# Designing a minibinder against a bacterial RNA-binding protein

The surface we want to cover is rich in positive charge. Arginines and lysines project from its helices and loops, with histidines, threonines and other polar residues between them. It belongs to an RNA-binding protein from Alphaproteobacteria, and our sequence may be just one domain of that protein.

The target: MRLDNWLTRARFCKTRQQAHKIITGPGFRLNGRKIDKVHARVAEGDVLVMFHLGALAEIHVTTLPLRRGNADEARSCYIRKAV

Our starting binder, 94 residues long: SRRERELDRLYKEADSFMARLENMVENASPAEARAVKGRLATLFADFLRRLRAEAISRGVSERSIRELINDERDSYADLIDNIEDKIAEARASQ

The two are predicted to dock like this:
Amino acid sequence: MRLDNWLTRARFCKTRQQAHKIITGPGFRLNGRKIDKVHARVAEGDVLVMFHLGALAEIHVTTLPLRRGNADEARSCYIRKAV
Amino acid sequence: SRRERELDRLYKEADSFMARLENMVENASPAEARAVKGRLATLFADFLRRLRAEAISRGVSERSIRELINDERDSYADLIDNIEDKIAEARASQ
């Protein structure tokens, strides 16, 4: 699944353009690596590092949603750990 | 590699185009939403046709072309869900 689509469906952002700003932002990592491609993919078990809720956090991907659900469904797609 | 650079160029081109469609959805009023949805369908179909033709001409593998097109269709489905929400808002206001 594309990482940018996952970010919108998991409700980290509203639009794909906003997802690209997150992915290219300082401190963003996928499994410890800085992302340099806009078409990066994500899988269950992957770990994102990003700024979220005012702090740097680890986002552990648990589900790849087929659509953008409600806020509860979105929160079920990952486990958040503060850094 | 050269193949990775060509595929990356196609993804960047698609991202620019999809950003324009995304802006159309974001800027649409509930009253405009049905007309905007029709325009999205025409623009997206034309864009996919051109994108596939360009990918073939640049020597991108058929597997990479299918993945590129499927990724853009998936993103387009989310845009359609968003414009459908605006159509529903227009009905609720009647």
């Amino acid at each position: 699944m594309r990482l940018d689509n996952w970010l919108t469906r998991a409700r980290f952002c509203k639009t794909r353009q906003q997802a690209h700003k997150i992915i290219t932002g300082p401190g963003f990592r996928l499994n410890g690596r800085k992302i340099d491609k806009v078409h990066a993919r994500v899988a269950e078990g992957d770990v994102l590092v990003m700024f979220h809720l005012g702090a740097l956090a680890e986002i552990h991907v648990t589900t790849l949603p087929l659509r953008r659900g409600n806020a509860d469904e979105a929160r079920s797609c990952y486990i958040r750990k503060a850094v | 590699s050269r193949r990775e650079r060509e595929l990356d160029r196609l993804y960047k081109e698609a991202d620019s185009f999809m950003a324009r469609l995304e802006n159309m959805v974001e800027n649409a009023s509930p009253a405009e939403a049905r007309a905007v949805k029709g325009r999205l369908a025409t623009l997206f179909a034309d864009f996919l046709r051109r994108l596939r033709a360009e990918a073939i001409s640049r020597g991108v593998s058929e597997r990479s072309i299918r993945e590129l097109i499927n990724d853009e269709r998936d993103s387009y489905a989310d845009l359609i869900d968003n414009i459908e929400d605006k159509i529903a808002e227009a009905r609720a206001s009647q």

The binder lays two helices across this surface. Helix 1 runs from target K37 and H39 to the stretch between K14 and Q17, while helix 3 faces target N5, R9 and R41. Both reach target R2 and R16.

Every structure and effect here comes from a computer prediction, and none has been checked by experiment. We compare each variant with the reference, the best design so far. Mutations are always in the binder.

## The edges of the site and the middle of helix 1

We begin with E26M and E67R, replacing glutamates that form salt bridges with target K14 and R41, respectively. Predicted affinity rises, and this becomes the reference. M26 now packs against target T15, and the binder's R67 lies against target R41 despite their like charges. Methionine may suit the threonine's methyl group, and arginines can stack, but we cannot divide the credit between the two mutations.

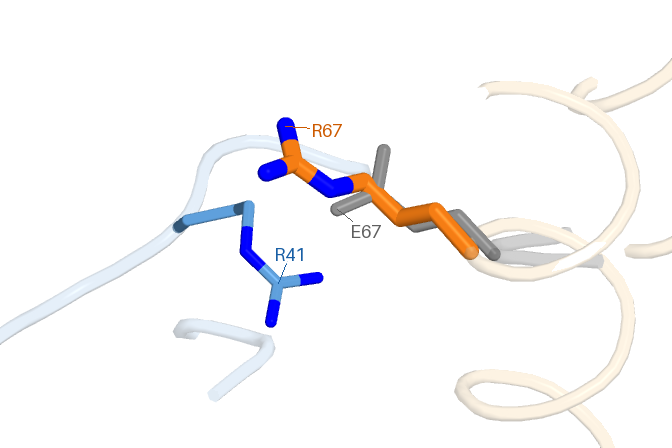
E67R beside target R41, with the old side chain in gray, the new one in orange and the target in blue. Only one of the repeated predictions is pictured each time, with dashes for its possible hydrogen bonds; only those that persist from model to model count as bonds in the text.

Next comes S16A, at a helix 1 serine with no steady target contact. Predicted affinity hardly moves, so we keep the serine. Alanine makes no lasting contact either, which probably explains the indifference.

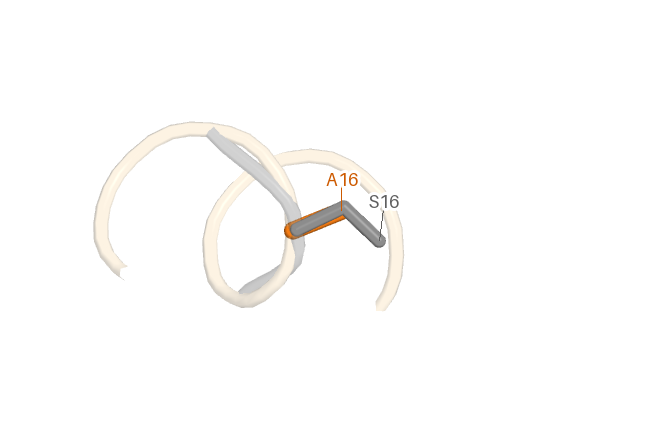
S16A, with no target residue near enough to draw.

D15F and E72P replace two acids that each form salt bridges with target R2 and R16. The pair is predicted to diminish binding sharply, and the binder can no longer be placed with confidence. Losing both charges could be responsible, as could proline, which breaks the backbone hydrogen bonding of a helix.

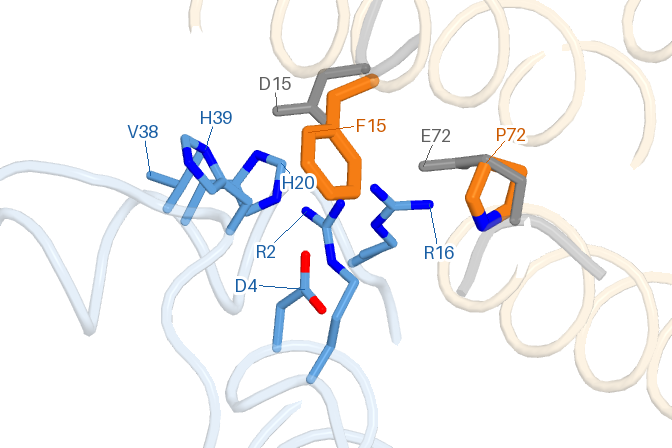
D15F and E72P overlaid on the reference pose, near target R2, D4, R16, H20, V38 and H39.

Now take M18F, where the methionine only grazes target R16. This is predicted to boost binding, and we carry it forward. The phenylalanine packs against R16, and an aromatic ring may be a good partner for arginine's flat end. Other contacts move too: binder D15 gains a hydrogen bond to target H39, while binder D8 loses its own, along with its hold on target K37.

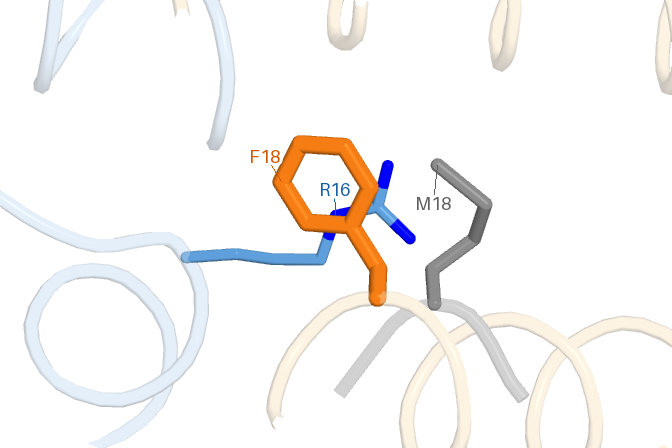
M18F next to target R16.

## Around target R2, R9 and R16

The next variant combines F18L, D78V and L79I. In the reference, F18 rests on target R16, D78 forms a salt bridge with target R9, and L79 has no steady target contact. Predicted affinity rises greatly, and all three enter the reference.

V78 nestles among target N5, T8, R9 and R16, whereas L18 only brushes R16 and I79 stays off the target. Binder D8 recovers its contacts with target K37 and H39, while binder D15 lets go of H39 and E72 loses its bridge to target R16. Valine is a plausible source of the gain, since even charged side chains have carbon stems to pack against, but no variant tests it alone.

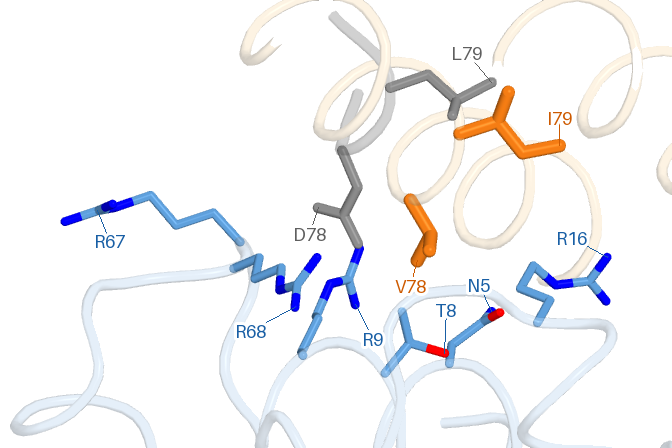
D78V and L79I, with target N5, T8, R9, R16, R67 and R68.

E72D shortens the helix 3 acid that still pairs with target R2. We see essentially no change in predicted affinity, and E72 stays. The aspartate has no steady target contact, so this salt bridge appears to be dispensable.

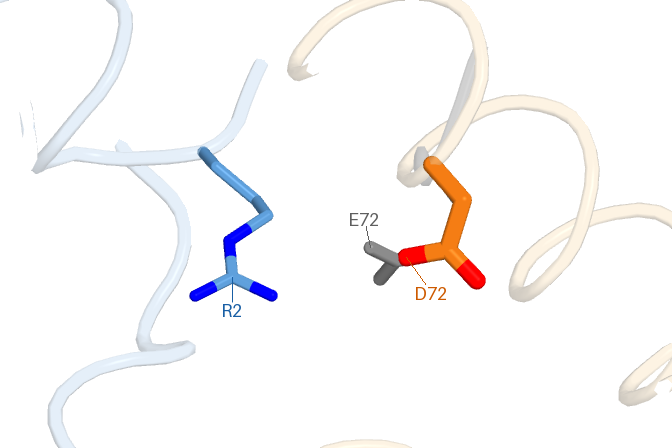
E72D near target R2.

What about D15A with R67E? Binder D15 bridges target R2 and R16, close to the like charge of target D4, and binder R67 lies against target R41. Predicted affinity falls steeply. A15 merely skims target H20, E67 finds no steady partner, and binder D8 stops packing on target H39. The loss of two salt bridges at position 15 is a likely cause, though the reversal at 67 may contribute.

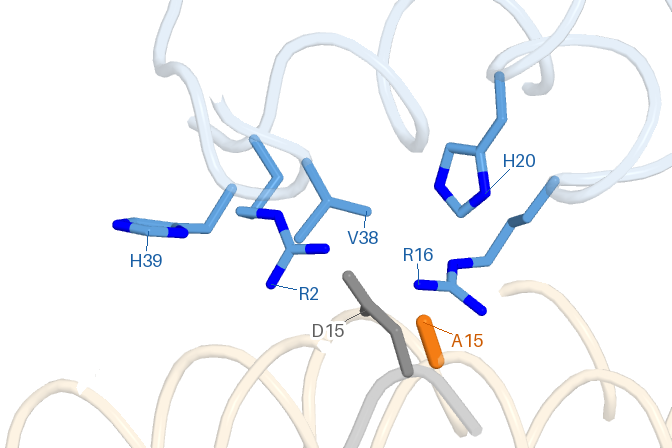
D15A, with target R2, R16, H20, V38 and H39.

## Along target T15 to Q17

Now we make E22S, M26L and D71P. Binder E22 packs on target T15 and R16, and hydrogen bonds to the backbone of R16 and Q17 as well as to the Q17 side chain. M26 touches target T15, while D71 packs on target R2 and pairs with R41. The set is predicted to diminish binding severely, leaving no reliable pose. Serine is probably too short for the glutamate's hydrogen bonds, and proline may also distort helix 3.

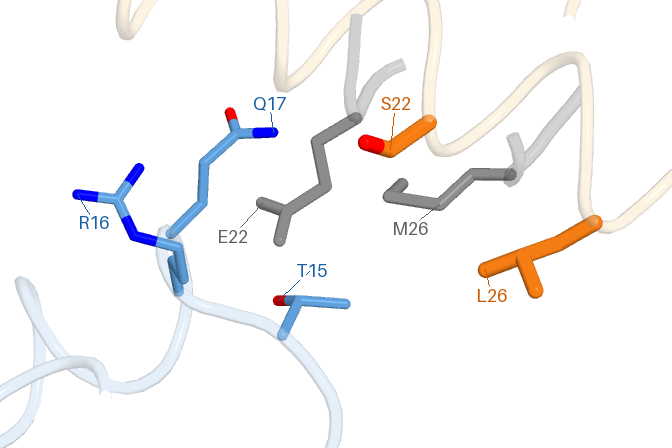
E22S and M26L overlaid on the reference pose, beside target T15, R16 and Q17.

A19S, E22G and D74M alter that same glutamate and two other contacts. A19 packs on target Q17 and makes a backbone hydrogen bond with it, while D74 bonds to target N5 and pairs with R9. The result is a large fall in predicted affinity, with no trustworthy placement. Glycine offers no side chain and tends to loosen helices, so it is a natural suspect, though the other two may share the blame.

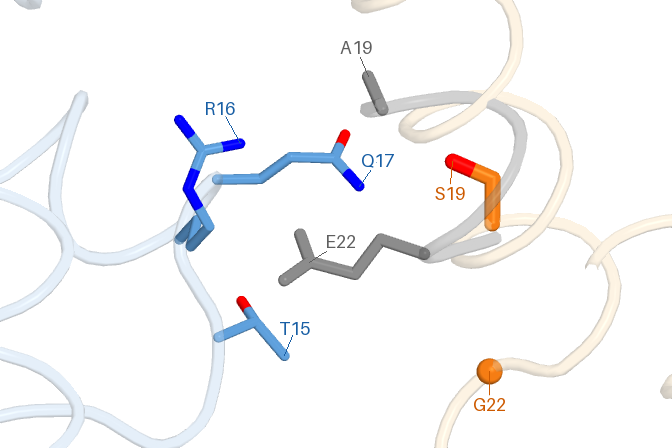
E22G and A19S on the reference pose, with target T15, R16 and Q17.

## Across the two helices

D15E lengthens the acid between target R2 and R16, and A77V enlarges a helix 3 residue that just reaches target R9. Together they are predicted to diminish binding greatly. The pose shifts: E15 keeps the bridge to R16 and packs on target H20 but loses R2, and V77 meets the target's R67. Binder D8 also loses packing, and S75 loses its hydrogen bond to target R16. Charge alone may not suffice at position 15, although the valine could also drive the shift.

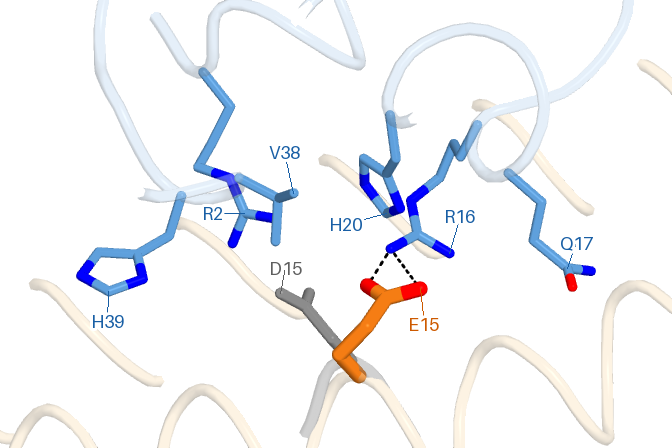
D15E among target R2, R16, Q17, H20, V38 and H39.

Farther along helix 3, N82G removes an asparagine that hydrogen bonds to target R68 and to the backbone of target K14. Predicted affinity holds about level, and the reference stands. Glycine makes no steady contact, suggesting that those bonds add little, perhaps because water can replace them.

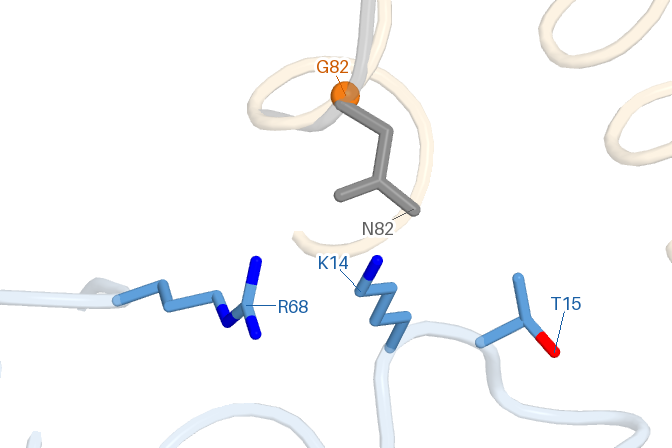
N82G, with target K14, T15 and R68.

Consider D15N, N23L and E72A. Binder D15 pairs with target R2 and R16, N23 hydrogen bonds to target Q17, and E72 pairs with R2. Predicted affinity falls a long way, and the pose becomes uncertain. Asparagine has aspartate's shape without its charge, and the bridge from position 72 has already looked expendable. That points toward the charge at 15, without clearing N23L.

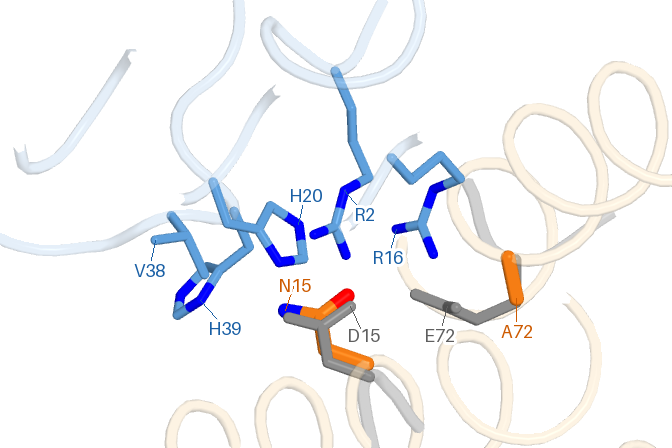
D15N and E72A overlaid on the reference pose, near target R2, R16, H20, V38 and H39.

With A19V, E22A and E72P, we change the alanine against target Q17, the glutamate bonded to target R16 and Q17, and the acid paired with target R2. Binding is predicted to diminish drastically, and no dependable pose emerges. Lost hydrogen bonds, crowding by valine and a proline in helix 3 are all possible reasons.

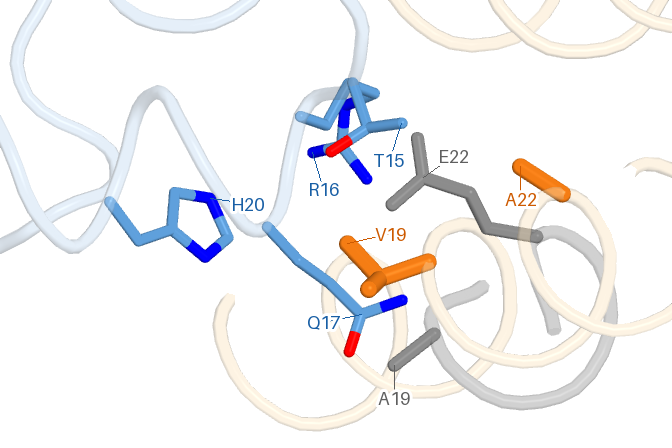
E22A and A19V on the reference pose, beside target T15, R16, Q17 and H20.

## The face of helix 1 and the end of helix 3

L18I swaps a leucine in light contact with target R16 for its isomer. Down goes predicted affinity, by a wide margin. Yet I18 packs on R16, and binder Y11, D71 and E72 gain contacts, while binder D8 and M26 lose packing at opposite ends of helix 1. The contacts do not readily explain the result. Perhaps isoleucine's branch near the backbone changes how the helix sits.

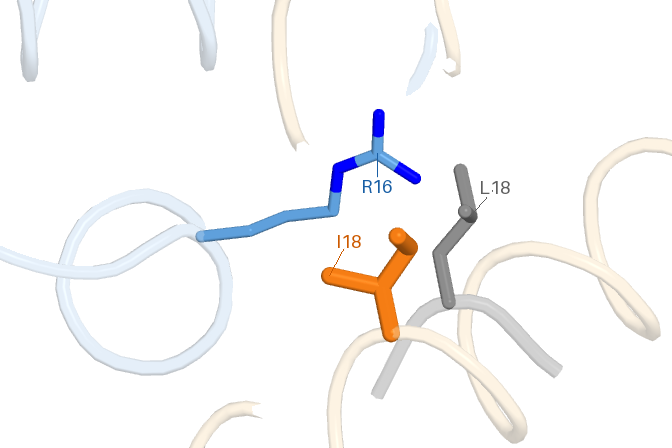
L18I beside target R16.

E22L replaces the glutamate that lies along target T15 to Q17 and bonds to the backbone there. On its own, it is predicted to diminish binding profoundly, with no convincing pose left. Leucine can pack, but its side chain cannot accept hydrogen bonds from backbone amides. Losing those bonds would also fit the earlier variants with serine, glycine and alanine here.

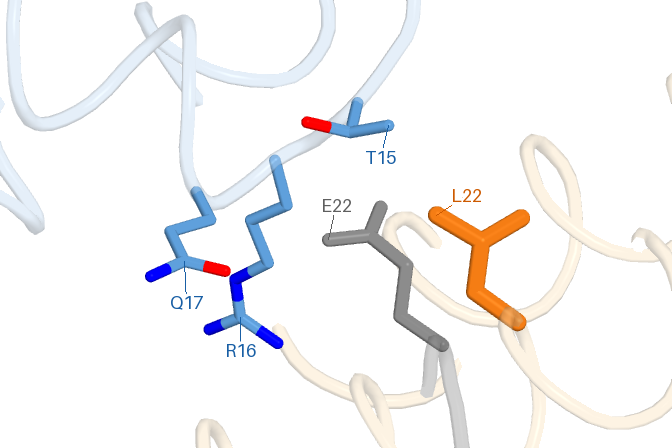
E22L overlaid on the reference pose, with target T15, R16 and Q17.

D8W, A19Y and N82W introduce three aromatic rings. Binder D8 pairs with target K37 and hydrogen bonds to H39, A19 sits against target Q17, and N82 bonds to target K14 and R68. Predicted affinity falls heavily. W8 still packs on K37 and H39 but loses the polar bonds, Y19 adds packing and a hydrogen bond with target H20, and W82 rests on target T15. Binder E22 and M26 lose their packing on T15, and S75 its bond to target R16, so the added bulk may be displacing useful contacts.

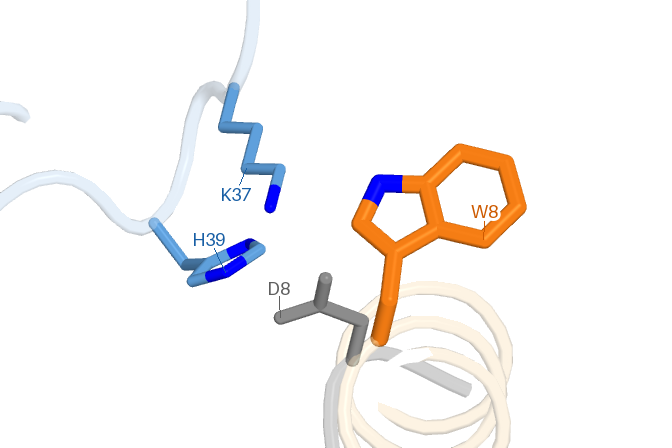
D8W against target K37 and H39.

## What this surface asks of a binder

The best design overall comes from the variant combining F18L, D78V and L79I. Relative to the start it carries M18L, E26M, E67R, D78V and L79I, with a confidently modelled interface and much higher predicted affinity.

Its sequence: SRRERELDRLYKEADSFLARLENMVMNASPAEARAVKGRLATLFADFLRRLRAEAISRGVSERSIRRLINDERDSYAVIIDNIEDKIAEARASQ

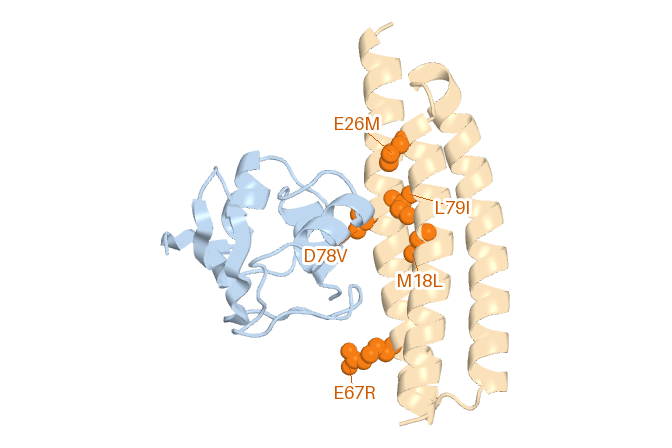
The final complex, with the target in pale blue, the binder in pale orange and the side chains changed from the start as orange spheres.

The predictions favor acids in precise places. The clearest is binder E22, bonded to the backbone of target R16 and Q17. Aspartate at 15, between target R2 and R16, also looks important, though it is never mutated alone. The best design keeps binder D8 at target K37 and H39, a small A19 against target Q17, and D71 and D74 at target R41 and R9, all tested only in combinations.

Not every basic residue needs an opposite charge. The favored combinations put valine at 78 among target N5, T8, R9 and R16, methionine at 26 on target T15, and arginine at 67 against target R41. At position 18, the predictions prefer phenylalanine to methionine and, in the final setting, strongly prefer leucine to isoleucine. Positions 16, 72 and 82 each tolerate a smaller residue.

The predictions argue against replacing E22 or D15, putting proline in helix 3, or adding several bulky rings at once. A new contact helps only if the rest of the interface can accommodate it.